# Designing a nanobody against (R)-2-hydroxyglutarate dehydrogenase

The target is (R)-2-hydroxyglutarate dehydrogenase (hgdH) from *Acidaminococcus fermentans*.

Target sequence: MKVLCYGVRDVELPIFEACNKEFGYDIKCVPDYLNTKETAEMAAGFDAVILRGNCFANKQNLDIYKKLGVKYILTRTAGTDHIDKEYAKELGFPMAFVPRYSPNAIAELAVTQAMMLLRHTAYTTSRTAKKNFKVDAFMFSKEVRNCTVGVVGLGRIGRVAAQIFHGMGATVIGEDVFEIKGIEDYCTQVSLDEVLEKSDIITIHAPYIKENGAVVTRDFLKKMKDGAILVNCARGQLVDTEAVIEAVESGKLGGYGCDVLDGEASVFGKDLEGQKLENPLFEKLVDLYPRVLITPHLGSYTDEAVKNMVEVSYQNLKDLAETGDCPNKIK

Starting nanobody, numbered sequentially rather than by an antibody scheme: QLQLVESGGGLVQPGGSLRLSCAASGFTFSSYAMAWVRQPHGKGLEYIATISYSGSTTYYSDSVKGRFTISRDNAKNTLYLQMNSLKPEDTAMYYCARTIWVDSGRTYDYKGQGTQVTVSS

In silico complex, binder last:
Amino acid sequence: MKVLCYGVRDVELPIFEACNKEFGYDIKCVPDYLNTKETAEMAAGFDAVILRGNCFANKQNLDIYKKLGVKYILTRTAGTDHIDKEYAKELGFPMAFVPRYSPNAIAELAVTQAMMLLRHTAYTTSRTAKKNFKVDAFMFSKEVRNCTVGVVGLGRIGRVAAQIFHGMGATVIGEDVFEIKGIEDYCTQVSLDEVLEKSDIITIHAPYIKENGAVVTRDFLKKMKDGAILVNCARGQLVDTEAVIEAVESGKLGGYGCDVLDGEASVFGKDLEGQKLENPLFEKLVDLYPRVLITPHLGSYTDEAVKNMVEVSYQNLKDLAETGDCPNKIK
Amino acid sequence: QLQLVESGGGLVQPGGSLRLSCAASGFTFSSYAMAWVRQPHGKGLEYIATISYSGSTTYYSDSVKGRFTISRDNAKNTLYLQMNSLKPEDTAMYYCARTIWVDSGRTYDYKGQGTQVTVSS
């Protein structure tokens, strides 16, 4: 079985090789993404491909794969919107994805951003990096054990975030549209209004559902406690970016942290140092540092997340090749 | 076994009102988020509204916001949709749907047989 793996960085290569010891595939890892006719044609002589989120399995590229004799399309991502699923099914491609790979990786990043905002470490360390060791009143902080932490979305990632904040001594409340059983030891499930009213820190772990639109709206922010902290490491579309900017500027939000932006492709992955950003909302967000913290979609860029993405993708391919099905098959 | 039975549809003039009901059985109704979806003739399913398991949180599509109200009575295992200021474009088959969480989001795992709403002069 010959497998072409797209979007593989040098630091990930040992993981791809180590995971392959139990599968024995003939793997080729390339740094390129599936985004052009030329990168689609790289799959000549391969039986399967493993994609990333910046790989576009559109109609053109799927036609090329069909012509080249590619049989299996795998993606090492939880999202599948980069694949034209209906057209791929029409062409007869079995497809599989990785529904979860490390809820801990994403939850930890959200906790980290919340704690940096709570304890003012970005502000303080940026000053000491310039040899300014003066202590000022802005550095005075509330301890997290005296905070209520609200978790919006109590899926796998949100529950891990709740557990971590509970372990730090916070009072943890959470909201989900479903009744979530088995969380009583570390989280009280409450209404969204109660999360907004009571929380000093809110972390967003809800899915993005296009029909529902953004979760964090002007009305959402208006109901939050004055000076509260908001963190979004889920999806950029969950947050009205202009509303958050206004809330930080007015002091309604004490801080905002994110690992995602709506329209992030225009900036994430690029070195734009010294340049003005074309998107004026992103320019404003950067200017609000250190009250606004932005990480460039790093939530799954960890040893465990990559290992799980690769192992599950290799197992999905094995299951598809041996039985025509797998637990993670894209419908 | 699992059943969702919609009722309350009918013919109504523009500007009128209807109240839809959905009787649920065969599952623990109070543990599930519920939705109303509709299918205009010859078109795909259109999302209308969602209500959380307790009834405390609701969402509405832009096309019905301000005119429709989703509600539930967990003691009676019944979902409701109050439809006011009805328009001809609201004409559709209306379905009660049970939602579930999956890792990629929410989806509908069961939909009833529907009740027809027709808005015409």
């Amino acid at each position: 079985m010959k497998v072409l793996c797209y979007g593989v960085r040098d630091v990930e290569l040992p993981i791809f090789e180590a995971c392959n010891k139990e599968f024995g595939y003939d793997i080729k890892c390339v740094p390129d993404y599936l985004n052009t006719k030329e990168t689609a044609e790289m799959a000549a002589g391969f039986d399967a491909v493993i994609l990333r989120g910046n790989c576009f399995a559109n109609k053109q590229n799927l036609d090329i794969y069909k012509k080249l004799g590619v049989k299996y399309i795998l993606t090492r991502t939880a999202g599948t919107d980069h694949i034209d699923k209906e057209y791929a099914k029409e062409l007869g491609f079995p497809m599989a994805f990785v529904p979860r790979y490390s809820p801990n990786a994403i939850a930890e990043l959200a906790v980290t951003q919340a704690m940096m905002l709570l304890r003012h470490t970005a502000y303080t360390t940026s000053r000491t990096a310039k040899k300014n060791f003066k202590v000022d009143a802005f550095m005075f902080s509330k301890e997290v054990r005296n905070c209520t932490v609200g978790v919006v979305g109590l899926g796998r990632i949100g529950r891990v975030a709740a557990q971590i904040f509970h372990g730090m001594g916070a009072t943890v409340i959470g909201e989900d549209v479903f009744e979530i059983k088995g969380i009583e030891d570390y989280c009280t499930q409450v209404s969204l209004d109660e999360v907004l009213e009571k929380s000093d820190i809110i972390t967003i772990h809800a899915p993005y559902i296009k029909e529902n639109g953004a979760v964090v709206t002007r009305d959402f922010l208006k109901k939050m406690k004055d000076g509260a902290i908001l963190v979004n490491c889920a999806r950029g579309q969950l947050v009205d970016t202009e509303a958050v900017i206004e809330a930080v500027e007015s002091g309604k939000l004490g801080g905002y942290g994110c690992d995602v932006l709506d329209g992030e492709a225009s900036v994430f992955g690029k070195d734009l140092e010294g340049q003005k950003l074309e998107n004026p909302l992103f320019e404003k967000l950067v200017d609000l540092y250190p009250r606004v913290l932005i990480t460039p979609h790093l939530g799954s860029y960890t040893d465990e997340a990559v290992k799980n993405m690769v192992e599950v993708s290799y197992q999905n391919l094995k299951d598809l090749a041996e039985t025509g099905d797998c637990p993670n098959k894209i419908k | 076994q699992l059943q969702l039975v919609e009722s309350g549809g009918g013919l109504v003039q523009p500007g009128g009102s209807l109240r839809l009901s959905c009787a649920a059985s065969g599952f623990t109704f109070s543990s599930y988020a519920m939705a109303w979806v509709r299918q205009p003739h010859g078109k795909g399913l259109e999302y209308i509204a969602t209500i959380s398991y307790s009834g405390s949180t609701t969402y509405y599509s832009d096309s019905v916001k301000g005119r429709f109200t989703i509600s539930r009575d967990n003691a009676k295992n019944t979902l409701y949709l109050q439809m006011n200021s009805l328009k001809p474009e609201d004409t559709a088959m209306y379905y009660c749907a049970r939602t579930i969480w999956v890792d990629s989001g929410r989806t509908y795992d069961y939909k009833g047989q529907g009740t027809q709403v027709t808005v015409s002069s």

Every structure and binding outcome here is a prediction, with no measurement behind it.

## Y53W/W101Y/R106K

What happens when the nanobody exchanges two aromatic residues and trades arginine for lysine? The starting design has no reliable placement on the target, so the old residues have no contacts to describe. The combination is predicted to be neutral. The variant is just as unsettled and is set aside.

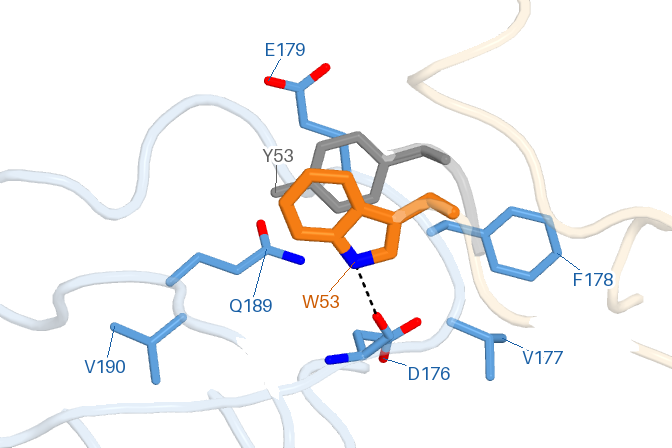
Y53W near target V177, F178 and E179, with the old side chain gray, the new one orange and target residues blue. These views use one predicted model apiece and draw its polar contacts as dashes; the discussion ignores those that don't recur across predictions.

## W101Y

Does replacing the nanobody's W101 with a smaller aromatic residue matter on its own? Computed binding stays equally poor, still without a defined pose. W101Y is nevertheless carried forward into the working design.

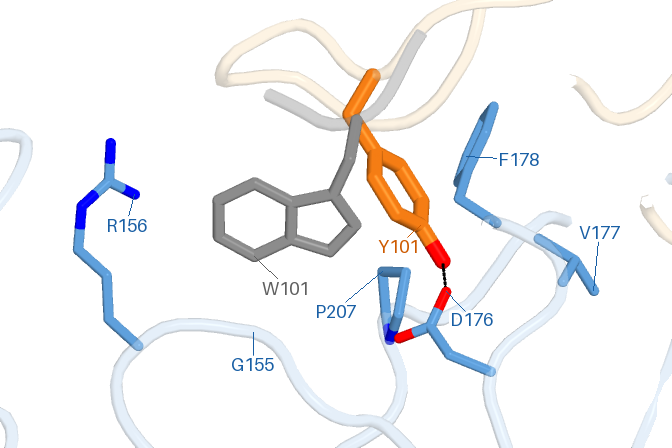
W101Y with target D176, F178 and P207.

## T99D

What about a negative charge in place of the nanobody's T99, which has no established partner? This replacement is predicted to be neutral. No dependable interface appears, and threonine stays.

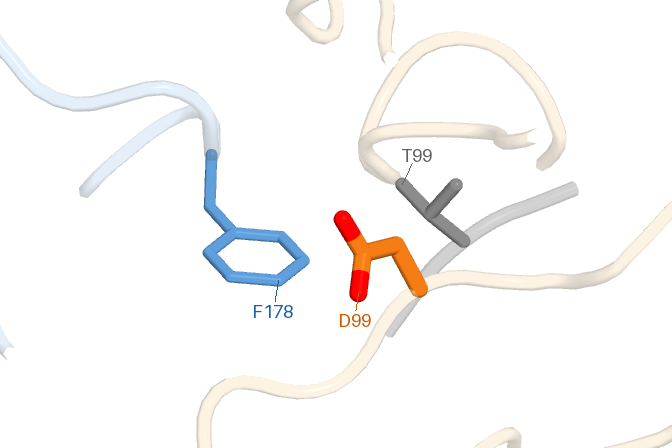
T99D beside target F178.

## T50L/R106K

How does the nanobody respond to a hydrophobic leucine at 50 and a lysine at 106? Neither old residue has assignable contacts. Computed binding is unchanged and the placement remains uncertain, so neither replacement is kept.

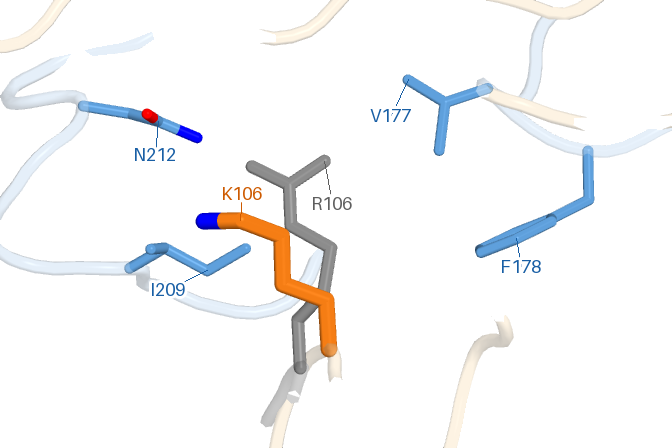
R106K near target V177, F178 and I209.

## T99L/R106K

And if the leucine replaces T99 instead, again alongside R106K? The variant is expected to be as poor a binder as the working design. With no trustworthy contacts before or after, there is little to interpret, and it is dropped.

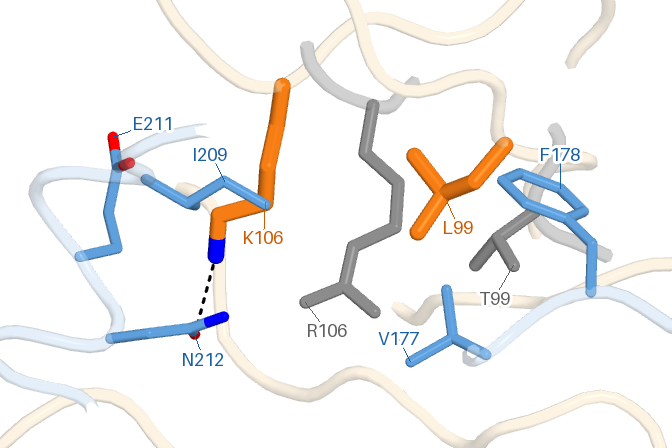
R106K and T99L with target V177, F178 and I209.

## R106Y

What if the nanobody's R106, so far without a defined partner, becomes an uncharged tyrosine? Computed binding goes up sharply, and R106Y joins the working design.

The nanobody now takes a well-defined pose, with Y106 against target loop residues V177, F178, P207 and I209. This patch is hydrophobic, so an aromatic ring probably suits it better than arginine or lysine, whose charges are costly to remove from water. As the only replacement, R106Y earns the credit.

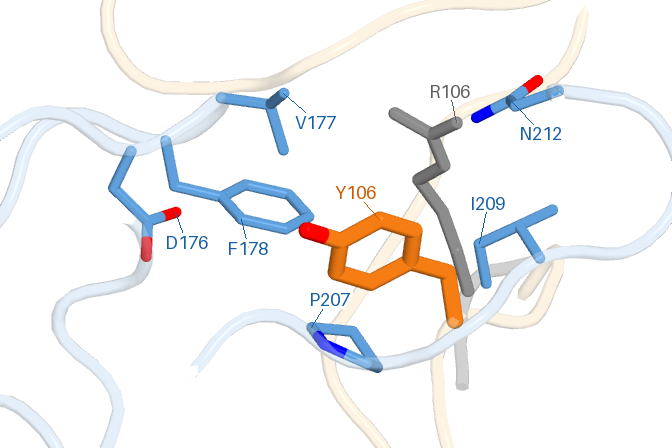
R106Y among target V177, F178, P207 and I209.

## Y101W/Y106K

What follows from restoring tryptophan at 101 and putting lysine at 106? The nanobody's Y101 hydrogen-bonds to target D176 and touches F178, while its Y106 covers the hydrophobic patch.

The pair is predicted to be strongly deleterious and is discarded. The defined pose disappears. This is simply the starting sequence with lysine for arginine at 106, which suggests that neither positive residue suits the patch.

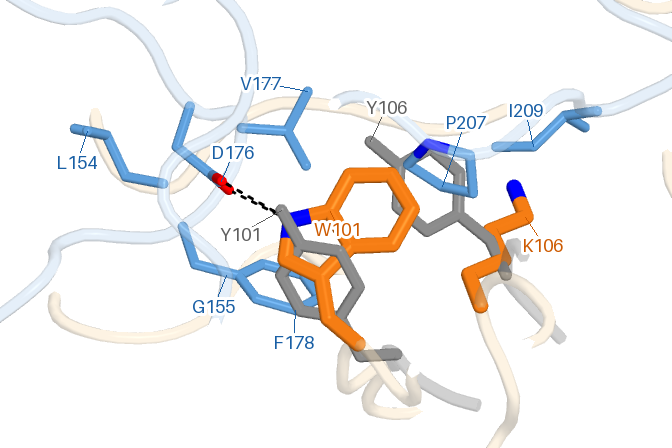
Y101W and Y106K with target D176, F178, P207 and I209.

## T99Q/Y106W

How do two larger side chains fare? The nanobody's T99 rests against target F178, and its Y106 against target V177, F178, P207 and I209.

Computed binding holds about level, and the working design stays as it is. Q99 and W106 reach the same partners as their predecessors, so both positions appear to have some room for extra bulk.

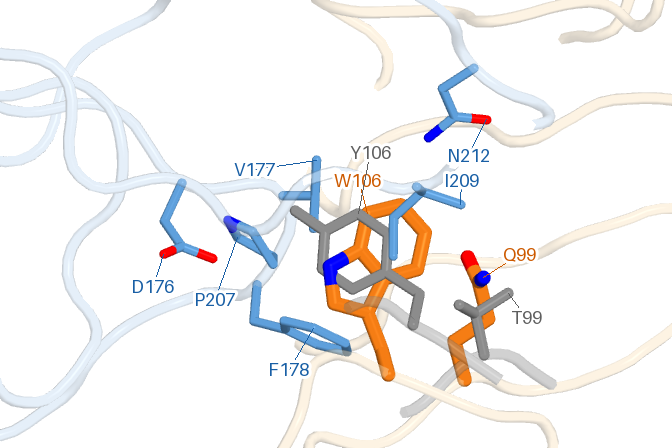
Y106W and T99Q near target V177, F178, P207 and I209.

## S61R/Y106L

What does leucine do at 106, paired with arginine at 61? The nanobody's S61 has no lasting target contact, whereas Y106 lies on the hydrophobic patch.

The variant is expected to be a weaker binder and is not kept. It has no reliable pose. Leucine may lack the broad surface of a ring, although S61R could also contribute.

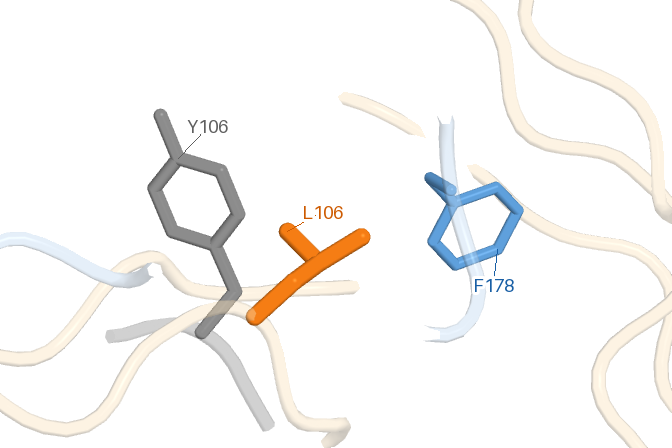
Y106L near target F178, with the old binder laid onto the new pose.

## A33G/T99L/Y106K

What happens when several residues around target F178 change together? The nanobody's A33, T99 and Y106 all touch that ring, and A33 and Y106 also meet target V177.

Computed binding falls steeply, the placement becomes uncertain, and the variant is dropped. Lysine at 106 is a likely cause, since no variant carrying it has settled on the target, but its effect is not isolated here.

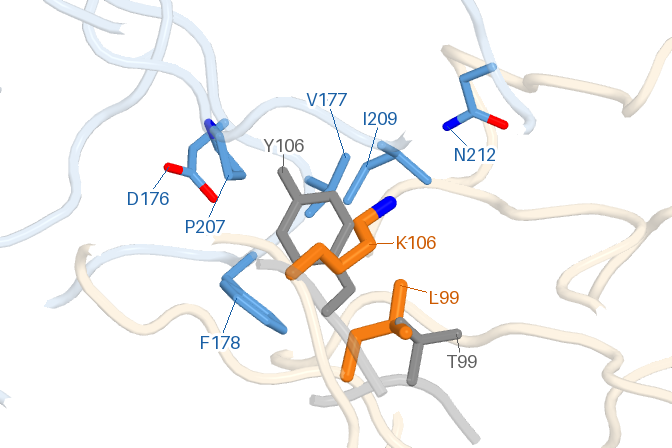
Y106K and T99L with target V177, F178, P207 and I209.

## Y53E/Y101M/D103Q

How does the interface respond to replacing residues that make polar contacts? The nanobody's Y53 forms a backbone-to-backbone hydrogen bond with target V177 and lies against target F178, E179 and Q189. Its Y101 hydrogen-bonds to target D176, and its D103 forms a salt bridge with target R100.

The modelled interface deteriorates severely, leaving no dependable pose, and nothing is kept. Glutamine cannot preserve the salt bridge, methionine lacks tyrosine's hydroxyl, and E53 would bring a negative charge near target E179. Any of these could matter.

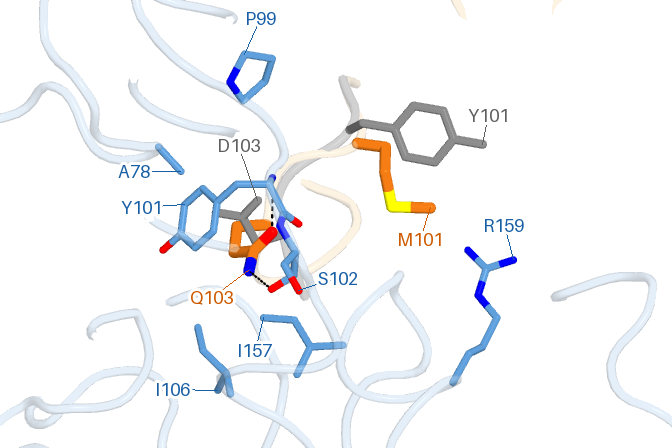
D103Q and Y101M near target P99, S102 and R159, with the old binder laid onto the new pose.

## T57R/Y59F/Y101R/Y106W

What comes of adding two arginines and altering two rings? The nanobody's T57 only grazes target E175 and L192, and its Y59 touches target N212. Its Y101 hydrogen-bonds to target D176, and its Y106 occupies the hydrophobic patch.

This variant is expected to be a much stronger binder and becomes the working design. R57 forms a salt bridge with target E175 and leans on L192, while R101 forms one with target D176 and keeps contact with F178. F59 adds target V177, and W106 misses target P207. Pairing positive charges with this acidic stretch plausibly drives the gain, though no single replacement can be credited.

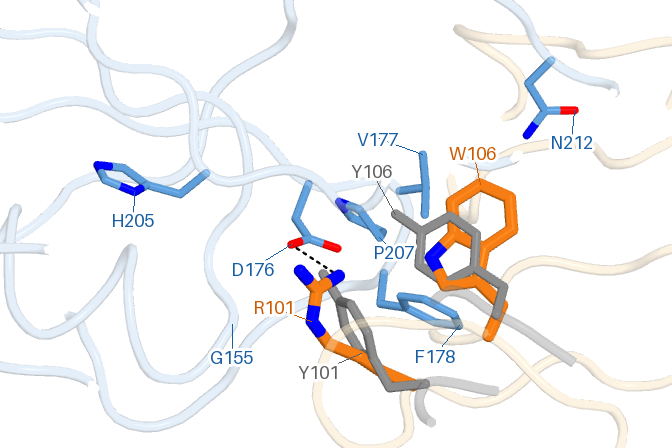
Y106W and Y101R with target D176, V177, F178 and P207.

## F59H/V102T/S104E

What is the effect of a more polar set of side chains? The nanobody's F59 contacts target V177 and N212, while its V102 and S104 have no consistent partners.

The combination is predicted to be deleterious and is left behind. E104 gains a hydrogen bond to target T80, but H59 loses target V177. Elsewhere, T99 loses target F178, and W106 loses target V177 and F178. The new bond apparently cannot make up for that hydrophobic packing.

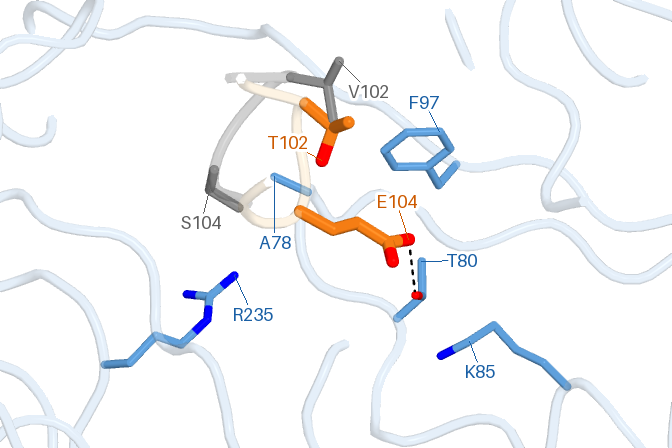
S104E and V102T near target A78, T80 and K85.

## W106Y

Which ring suits position 106 in the present working design, tryptophan or tyrosine? The nanobody's W106 touches target V177, F178 and I209.

The modelled interface improves with tyrosine, which is kept. Y106 retains those partners and regains target P207, while the nanobody's D103 gains packing against target R100. Reaching P207 may be what counts: in the neutral T99Q/Y106W variant, tryptophan still touches it.

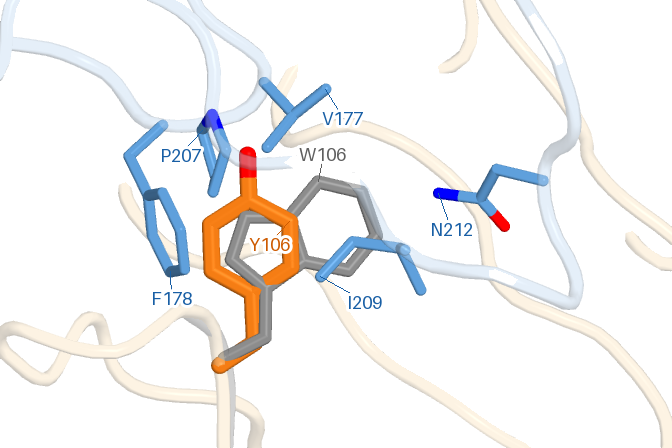
W106Y among target V177, F178, P207 and I209.

## S31Q/R101S

What if position 31 grows while 101 shrinks? The nanobody's S31 holds target E179 through a backbone-to-backbone hydrogen bond and a further hydrogen bond. Its R101 pairs with target D176 and touches G155 and F178.

Computed binding goes down a long way, so both replacements are rejected. Q31 keeps only the backbone bond, though it rests against target E179 and K181, and S101 touches only target F178. The nanobody's D103 also loses its salt bridge to target R100, and Y106 loses target V177 and F178. New hydrogen bonds to the target backbone at R100 and A78 seem insufficient compensation. Losing the charge at 101 is a plausible cause, but S31Q may share the blame.

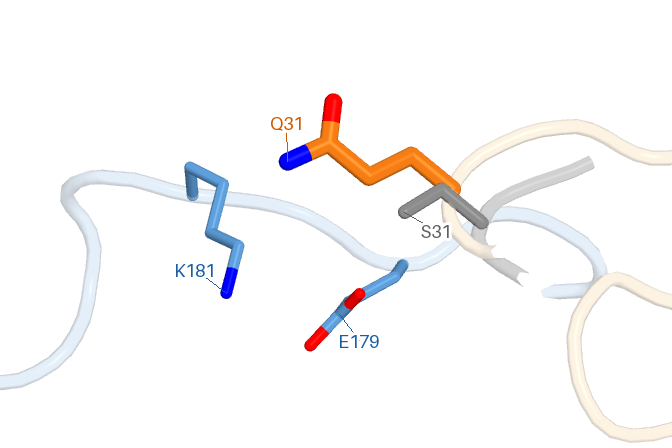
S31Q beside target E179 and K181.

## R101Y/V102T/Y106I

How does tyrosine at 101 fare alongside threonine at 102 and isoleucine at 106? The nanobody's R101 bridges to target D176, its V102 has no regular contact, and its Y106 spans the hydrophobic patch.

A weaker binder is expected, and the working design stands. The new Y101 offers target D176 a hydrogen bond in place of the salt bridge, I106 reaches only target F178 and I209, and T102 finds no partner. The nanobody's T99 also loses target F178. Both the missing charge pair and the reduced coverage probably contribute.

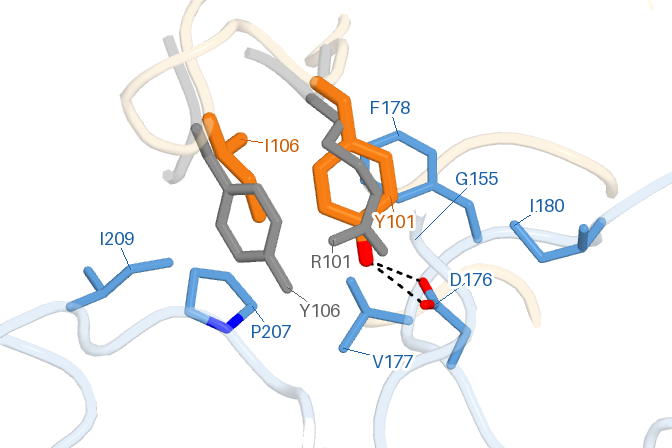
R101Y and Y106I with target D176, F178, P207 and I209.

## V102T/S104Y/Y106W

What does extra aromatic bulk at 104 and 106 do, together with V102T? Of the old nanobody residues, only Y106 consistently touches the target, at the hydrophobic patch.

The modelled interface deteriorates, and the variant is not adopted. Y104 reaches target A78 and G79, but W106 gives up target P207 and A33 loses target V177. This fits the preference for tyrosine seen with W106Y alone, so the other replacements are hard to judge.

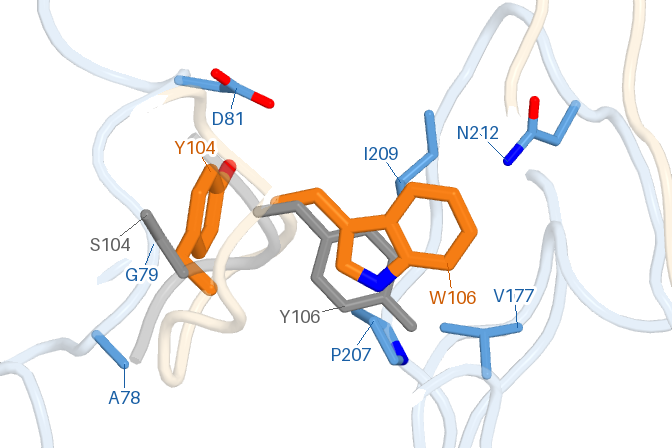
Y106W and S104Y near target A78, G79, V177 and I209.

## T28D/F59W/T99M

What happens with an acid at 28 and larger hydrophobic residues at 59 and 99? The nanobody's T28 has no persistent contact, its F59 touches target V177 and N212, and its T99 touches target F178.

The set is predicted to be beneficial and is carried forward. D28 forms a salt bridge with target K181, although it also sits near the negative target E179. W59 and M99 keep the same partners. The new charge pair or fuller packing could explain the gain, and the contacts cannot separate the two.

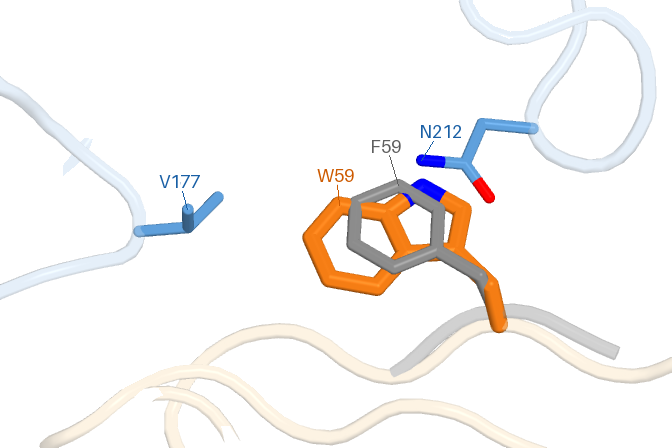
F59W beside target V177 and N212.

## The design with T28D/T57R/Y59W/T99M/W101R/R106Y

That last variant is the best overall. It has a confidently modelled interface and is expected to be a far stronger binder than the starting nanobody.

Final sequence: QLQLVESGGGLVQPGGSLRLSCAASGFDFSSYAMAWVRQPHGKGLEYIATISYSGSRTWYSDSVKGRFTISRDNAKNTLYLQMNSLKPEDTAMYYCARMIRVDSGYTYDYKGQGTQVTVSS

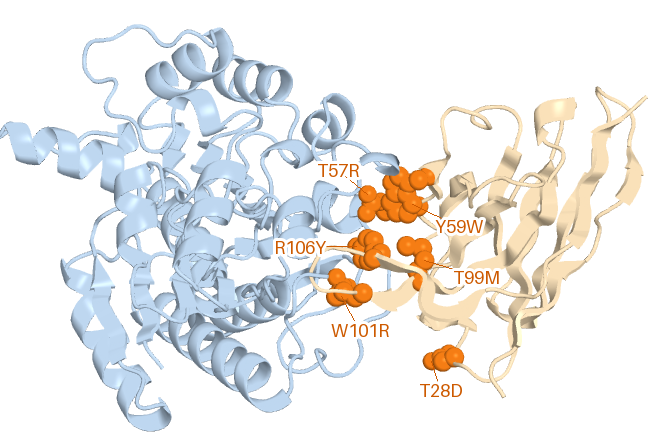
The whole final complex, with the target pale blue, the binder pale orange and side chains that differ from the start as orange spheres.

## What this target wants from a binder

The predictions favor close packing around target V177 and F178, extending to P207 and I209. The clearest evidence is for an aromatic residue at nanobody position 106, preferably tyrosine. The nanobody's Y32, A33, S52, Y53, W59 and M99 complete the packing, while its S31 and Y53 hydrogen-bond to the target loop's backbone.

Around that center, the predictions favor complementary charges: arginines at 57 and 101 for target E175 and D176, aspartate at 103 for target R100 and R156, and aspartate at 28 for target K181. These preferences come from combined replacements, so each is less certain individually.

The predictions argue against a positive charge at 106 and, more tentatively, against leucine or isoleucine there or giving up the salt bridges at 101 and 103. They also disfavor gaining peripheral contacts, as at nanobody position 104, at the expense of packing against the target's hydrophobic patch.